Scientist: The target is a bacterial ester cyclase: MAQADLLTIYRDYLRCLNARRWDELSRFVSDEVVHNGVRLRLSGYRAMLESDTDATPDLQFVPEILIADDRVVSCRLFFRCTPQRAFLGFEPTGGQVSFAEHAFYRFEDGRIAEVWSVIDKEAVREQISDQR

The starting antibody Fv, numbered sequentially along each chain, is: VH: QVQLVQSGAEVKKPGASVKVSCKASGYKFTRHDINWVRQATGQGLEWMGWMIPHNGETGYAQKFQGRVTMTRNTSISTAYMELSSLRSEDTAVYYCARGLGFDLKKKQMQSAVWGQGTTVTVSS VL: QSVLTQPPSVSAAPGQKVTISCSGSSSIIDLNIVYWYQQLPGTAPKLLIYSNKLRPSGIPDRFSGSKSGTSATLGITGLQTGDEADYYCGTNDPSENEGLVFGGGTKLTVL

Colleague: All the structures and binding changes here are computed predictions, not experimental observations.

Scientist: Does heavy-chain Q108K reduce binding to the target?

Colleague: No, predicted binding holds. Neither glutamine nor lysine keeps a steady contact with the target from this CDR-H3 position, so the added charge seems to have no partner. The parent sequence stays as it is.

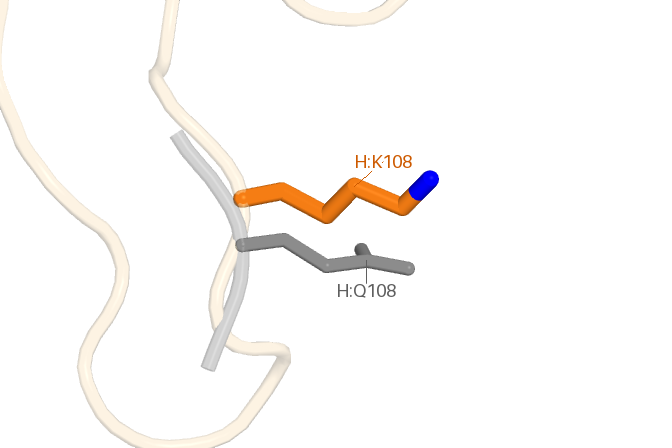
Heavy-chain Q108K, with the old side chain gray and the new one orange; target residues, blue in these close-ups, are too distant to appear here. The close-ups each come from a single predicted structure, whose polar contacts are dashed; the text goes by what most predictions agree on, which may be fewer bonds.

Scientist: True or false: light-chain L31N strengthens binding.

Colleague: False; modelled binding is essentially unchanged. In CDR-L1, leucine rests against target L14 and R15, whereas the polar asparagine only grazes target R11, R15 and N18. New packing elsewhere may compensate, with heavy-chain W50 meeting target R80 and light-chain P94 meeting target V62. The swap isn't kept.

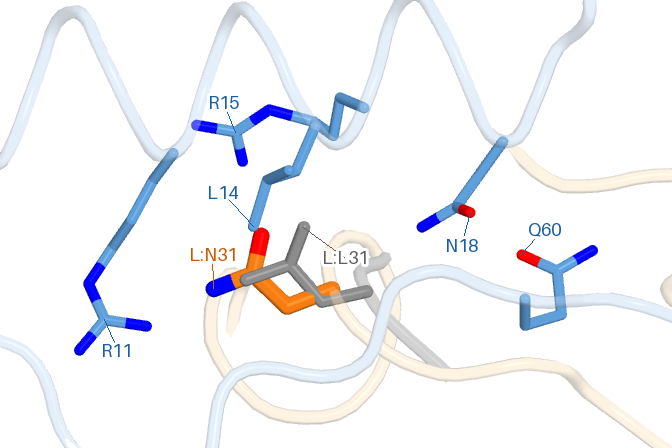
Light-chain L31N beside target R11, L14, R15 and N18.

Scientist: Is binding better after light-chain L31Y, or not?

Colleague: Better, yes, in the prediction. Tyrosine lies against target R15 and A19 instead of L14 and R15, and its broad ring may suit that helical surface. Other contacts shift too: light-chain D30 switches its salt bridge from target R15 to R21, heavy-chain W50 reaches target R80, and heavy-chain L104 reaches target G94. The benefit could therefore be partly indirect. This becomes the parent sequence.

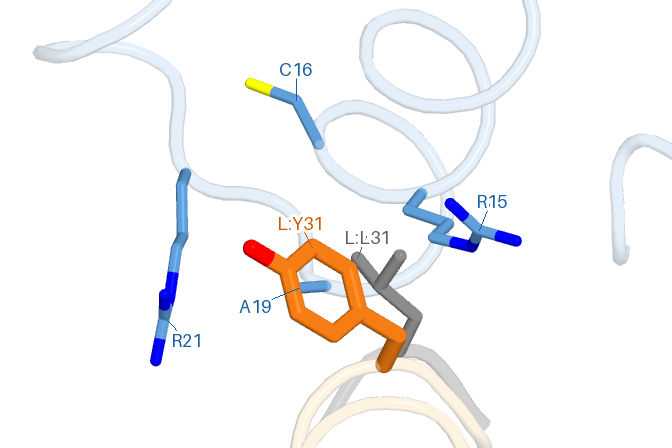
Light-chain L31Y near target R15, A19 and R21, with the old binder overlaid on the new pose.

Scientist: Would ordering light-chain E98K give me a better binder than I have now?

Colleague: No, expect an equivalent binder. The CDR-L3 glutamate touches target V62, while lysine lies against target F78 and forms a salt bridge with E64. The charges match, but heavy-chain W50 loses target R80 and light-chain D30 returns from target R21 to R15, which may offset the gain. The parent sequence is unchanged.

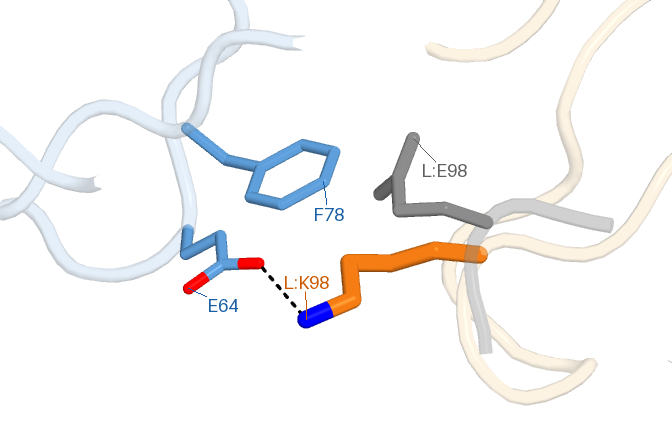
Light-chain E98K near target E64 and F78, with the old binder overlaid on the new pose.

Scientist: Should I be worried or hopeful about heavy-chain L104E+Q108E?

Colleague: Worried: binding is predicted to worsen sharply. In CDR-H3, leucine 104 covers target P92, T93 and G94, and glutamate retains only P92. Heavy-chain position 108 still has no steady contact. Putting a charge where a hydrophobic side chain covers the loop is plausibly costly, though this step doesn't separate the two swaps. Both are dropped.

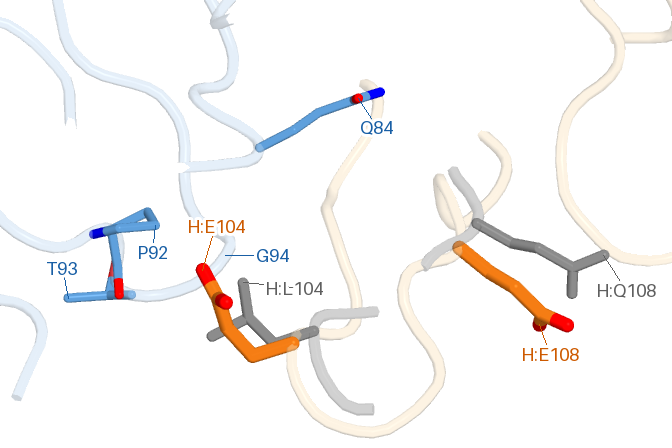
Heavy-chain L104E+Q108E with target Q84, P92, T93 and G94.

Scientist: Does heavy-chain D33I+L104I reduce binding?

Colleague: No, computed binding stays about level. At position 33 in CDR-H1, isoleucine trades the salt bridge to target R80 for packing against it, and the backbone hydrogen bond to target Q96 survives. Isoleucine at 104 loses target P92 but still covers T93 and G94. Hydrophobic contact may be enough at both sites, or opposing effects may cancel. Neither swap goes forward.

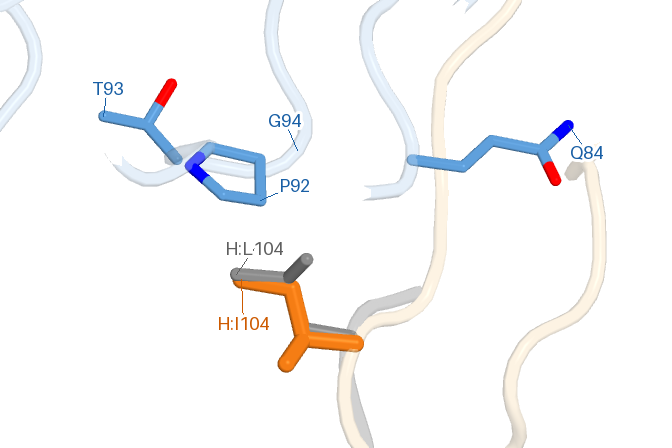
Heavy-chain L104I beside target Q84, P92, T93 and G94.

Scientist: True or false: light-chain I33P+E98K strengthens binding.

Colleague: True, predicted binding improves. In CDR-L1, isoleucine 33 touches target D58 and Q60, and proline keeps only Q60. At 98, lysine again exchanges target V62 for F78 and the E64 salt bridge. Since E98K alone makes little difference, the proline appears to matter, by itself or together with the lysine. It may steady the loop, but its contacts don't explain the gain. Both swaps join the parent sequence.

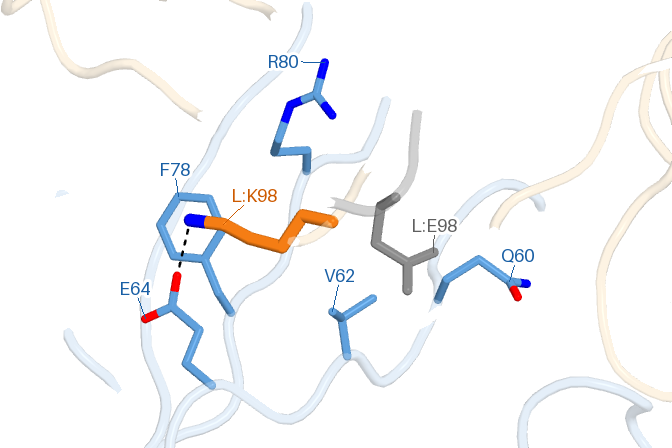
Light-chain E98K among target V62, E64, F78 and R80.

Scientist: Is binding better after heavy-chain F102L, or not?

Colleague: Not. It's predicted to be much worse. This CDR-H3 phenylalanine rests on target Q84 and makes a backbone-to-backbone hydrogen bond with target G94. Leucine keeps both and even adds packing against G94, so the contacts don't account for the loss. Perhaps the flat ring fits in a way that a branched side chain can't. Phenylalanine stays.

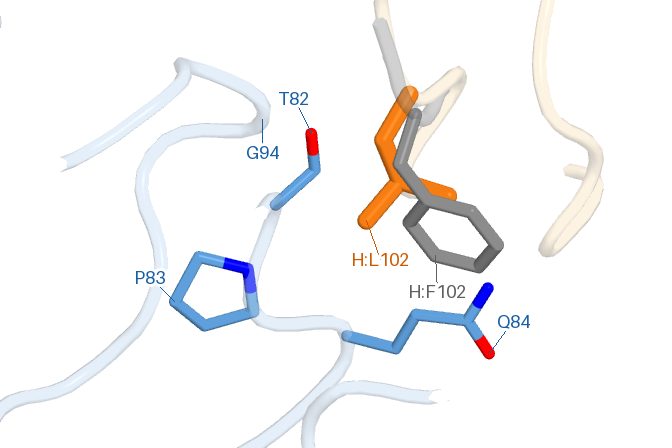
Heavy-chain F102L beside target T82, P83, Q84 and G94.

Scientist: Would ordering heavy-chain W50I+F102H get me a better binder?

Colleague: No, a far worse one, as modelled. Tryptophan 50 in CDR-H2 spans target F78 and R80, while the smaller isoleucine hardly reaches R80. Histidine at 102 preserves the contact with target Q84 and the hydrogen bond to G94, but its ring is smaller and more polar than phenylalanine's. Either swap could be responsible, and neither is kept.

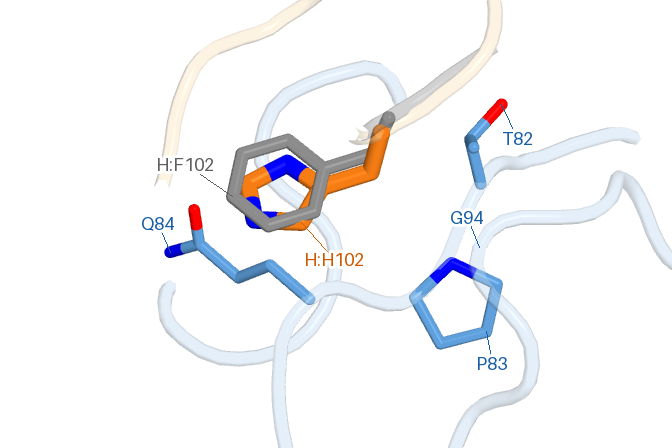
Heavy-chain F102H beside target T82, P83, Q84 and G94.

Scientist: How should I feel about heavy-chain F102Y + light-chain K98T?

Colleague: Wary, since binding is expected to weaken. Tyrosine retains the packing on target Q84 and the hydrogen bond to G94. Threonine is short and uncharged, and it gives up lysine's contact with target F78 and the salt bridge to E64. That loss is a plausible cause, although the tyrosine's added hydroxyl could also contribute. The parent sequence stands.

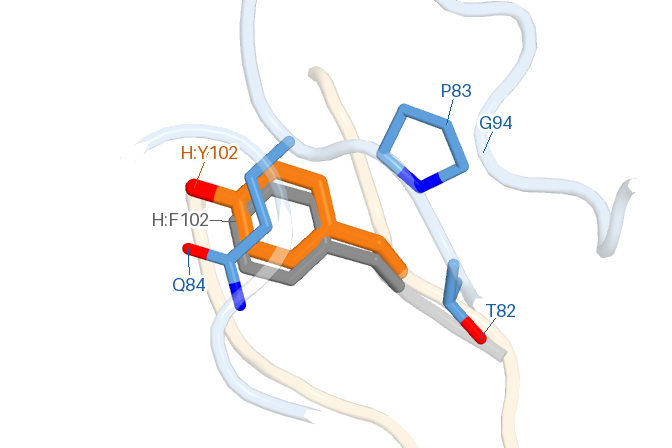
Heavy-chain F102Y beside target T82, P83, Q84 and G94.

Scientist: Does heavy-chain T30N+F102V reduce binding?

Colleague: Yes, it reduces predicted binding. Threonine 30 in CDR-H1 sits against target D130 and hydrogen-bonds to its backbone, whereas asparagine only brushes D130 and Q131. Valine at 102 touches target T82, Q84 and G94 and keeps the backbone hydrogen bond. The missing threonine bond, the missing ring or both may be to blame. Both swaps are set aside.

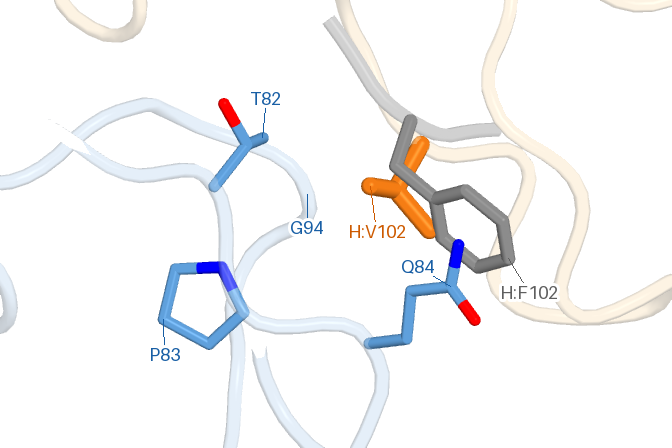
Heavy-chain F102V beside target T82, P83, Q84 and G94.

Scientist: True or false: heavy-chain K28D+R31G strengthens binding.

Colleague: False; computed binding gets weaker. Both positions are in CDR-H1. Lysine 28 lies along target Q131 and R132 and hydrogen-bonds to the R132 backbone, while aspartate touches only Q131. Glycine at 31 still makes backbone hydrogen bonds to target Q96 and Q131, but loses arginine's packing on G95 and Q131. Long, positive side chains may suit this end of the target, so far as a paired swap can show. The parent sequence keeps both.

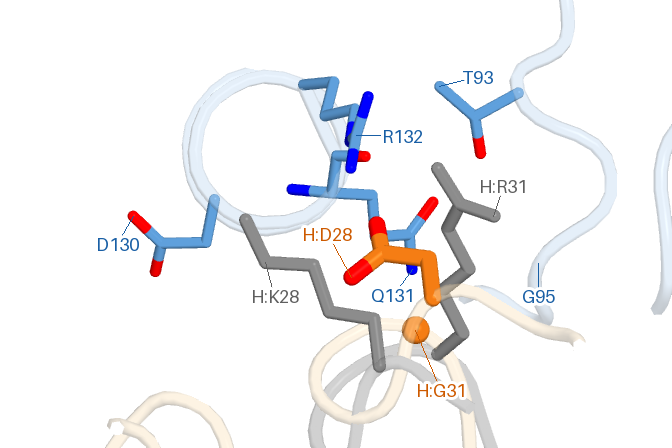
Heavy-chain K28D+R31G with target T93, G95, D130, Q131 and R132.

Scientist: Is binding better after heavy-chain G99E + light-chain Y31L, or not?

Colleague: Better, yes, according to the model. Glycine 99 in CDR-H3 scarcely meets target Q96, whereas glutamate packs against it and forms a salt bridge with target R80. Light-chain position 31 returns to leucine, now nestled among target R11, L14, R15 and P63, where the parent's tyrosine touches only R15. Light-chain S51 also gains hydrogen bonds to target D58 and Q60, though heavy-chain R31 loses its backbone bond to target Q96. Charge pairing and wider packing may both help, but neither swap can take sole credit. This becomes the parent sequence.

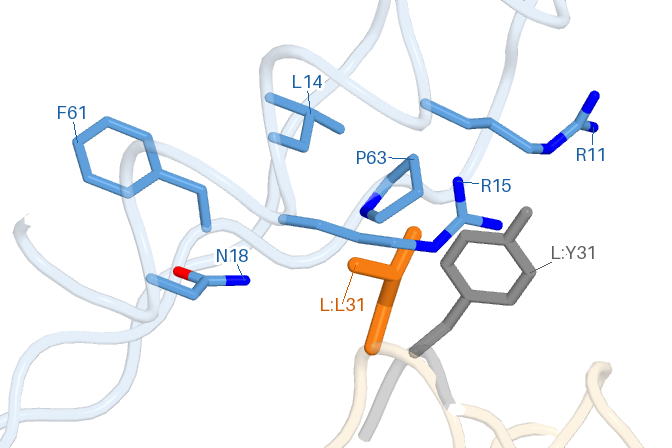
Light-chain Y31L near target R11, L14, R15 and P63, with the old binder overlaid on the new pose.

Scientist: Would ordering heavy-chain L104Q + light-chain Y50H give me a better binder?

Colleague: No, the prediction is a worse binder. Glutamine still touches target T93, but replaces leucine's packing on P92 with a hydrogen bond to its backbone. In the light-chain framework, tyrosine 50 rests on target D58, which histidine only skims. The salt bridge from heavy-chain E99 to target R80 also disappears, as does the hydrogen bond from light-chain S51 to target Q60. The new bond apparently can't repay those losses, and the pair is dropped.

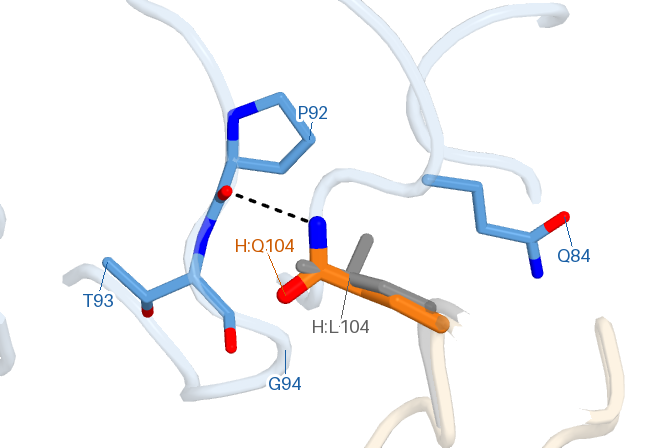
Heavy-chain L104Q beside target Q84, P92, T93 and G94.

Scientist: Should heavy-chain H54R + light-chain L31K worry me or encourage me?

Colleague: It should worry you, as predicted binding falls steeply. In the parent sequence, histidine 54 in CDR-H2 packs against and hydrogen-bonds to target D130, and light-chain L31 contacts target R11, L14, R15 and P63. The variant can't be placed reliably on the target, so its contacts are unknown. Lysine might be repelled by those target arginines, and arginine might not fit where histidine does, but both ideas are conjecture. Neither swap is kept.

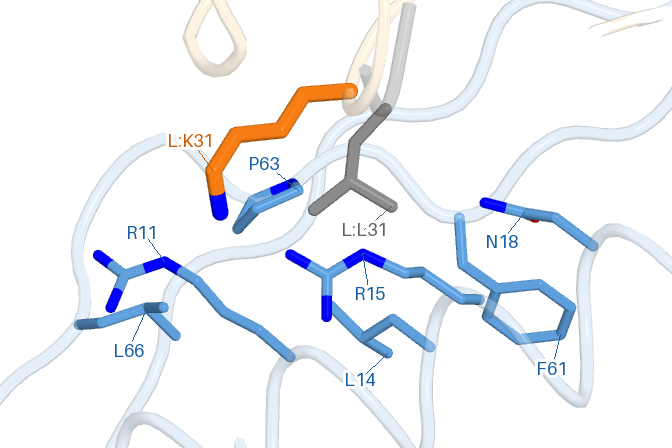
Light-chain L31K near target R11, L14, R15 and P63, with the variant overlaid on the parent's pose.

Scientist: Which design comes out best overall?

Colleague: The one carrying heavy-chain G99E and light-chain I33P+E98K, with light-chain L31 back as it starts. It is predicted to bind far better than the starting design, with a confidently modelled interface: VH: QVQLVQSGAEVKKPGASVKVSCKASGYKFTRHDINWVRQATGQGLEWMGWMIPHNGETGYAQKFQGRVTMTRNTSISTAYMELSSLRSEDTAVYYCARELGFDLKKKQMQSAVWGQGTTVTVSS VL: QSVLTQPPSVSAAPGQKVTISCSGSSSIIDLNPVYWYQQLPGTAPKLLIYSNKLRPSGIPDRFSGSKSGTSATLGITGLQTGDEADYYCGTNDPSENKGLVFGGGTKLTVL

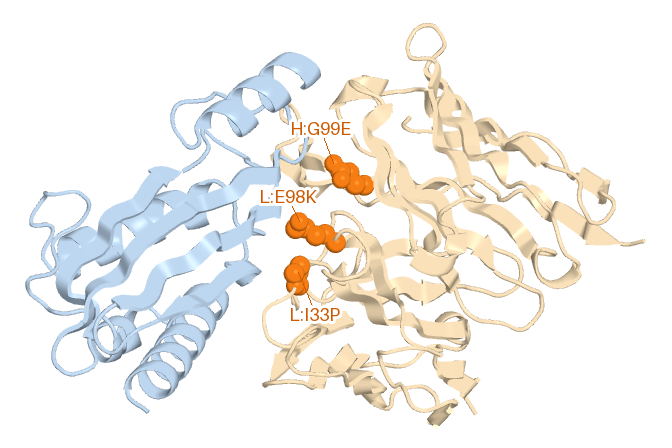
The final complex, with the target pale blue, the binder pale orange and side chains that differ from the start as orange spheres.

Scientist: So what does this target want from a binder?

Colleague: The predictions favor matching the charges on its strands, with acidic heavy-chain D33 and E99 at target R80, and light-chain K98 at target E64. A salt bridge alone is no guarantee of a gain, and the lysine comes out ahead only alongside light-chain P33.

They also favor hydrophobic cover on the target's loops: heavy-chain F102 at target Q84 and G94, and leucine, or perhaps isoleucine, at heavy-chain 104 near target P92 and T93. Against the helix bearing target R15, light-chain 31 does well as leucine or tyrosine, depending on the surrounding sequence. Heavy-chain K28, R31 and H54 supply hydrogen bonds along target D130 to R132, while light-chain Y50 and S51 engage target D58.

The clearest thing to avoid is leucine in place of heavy-chain F102, and every other replacement tried there also belongs to a losing pair. With less certainty, because the swaps come in pairs, the predictions disfavor polar or acidic residues at heavy-chain 104, shrinking heavy-chain W50 or light-chain Y50, stripping the long basic side chains from CDR-H1, and combining arginine at heavy-chain 54 with lysine at light-chain 31.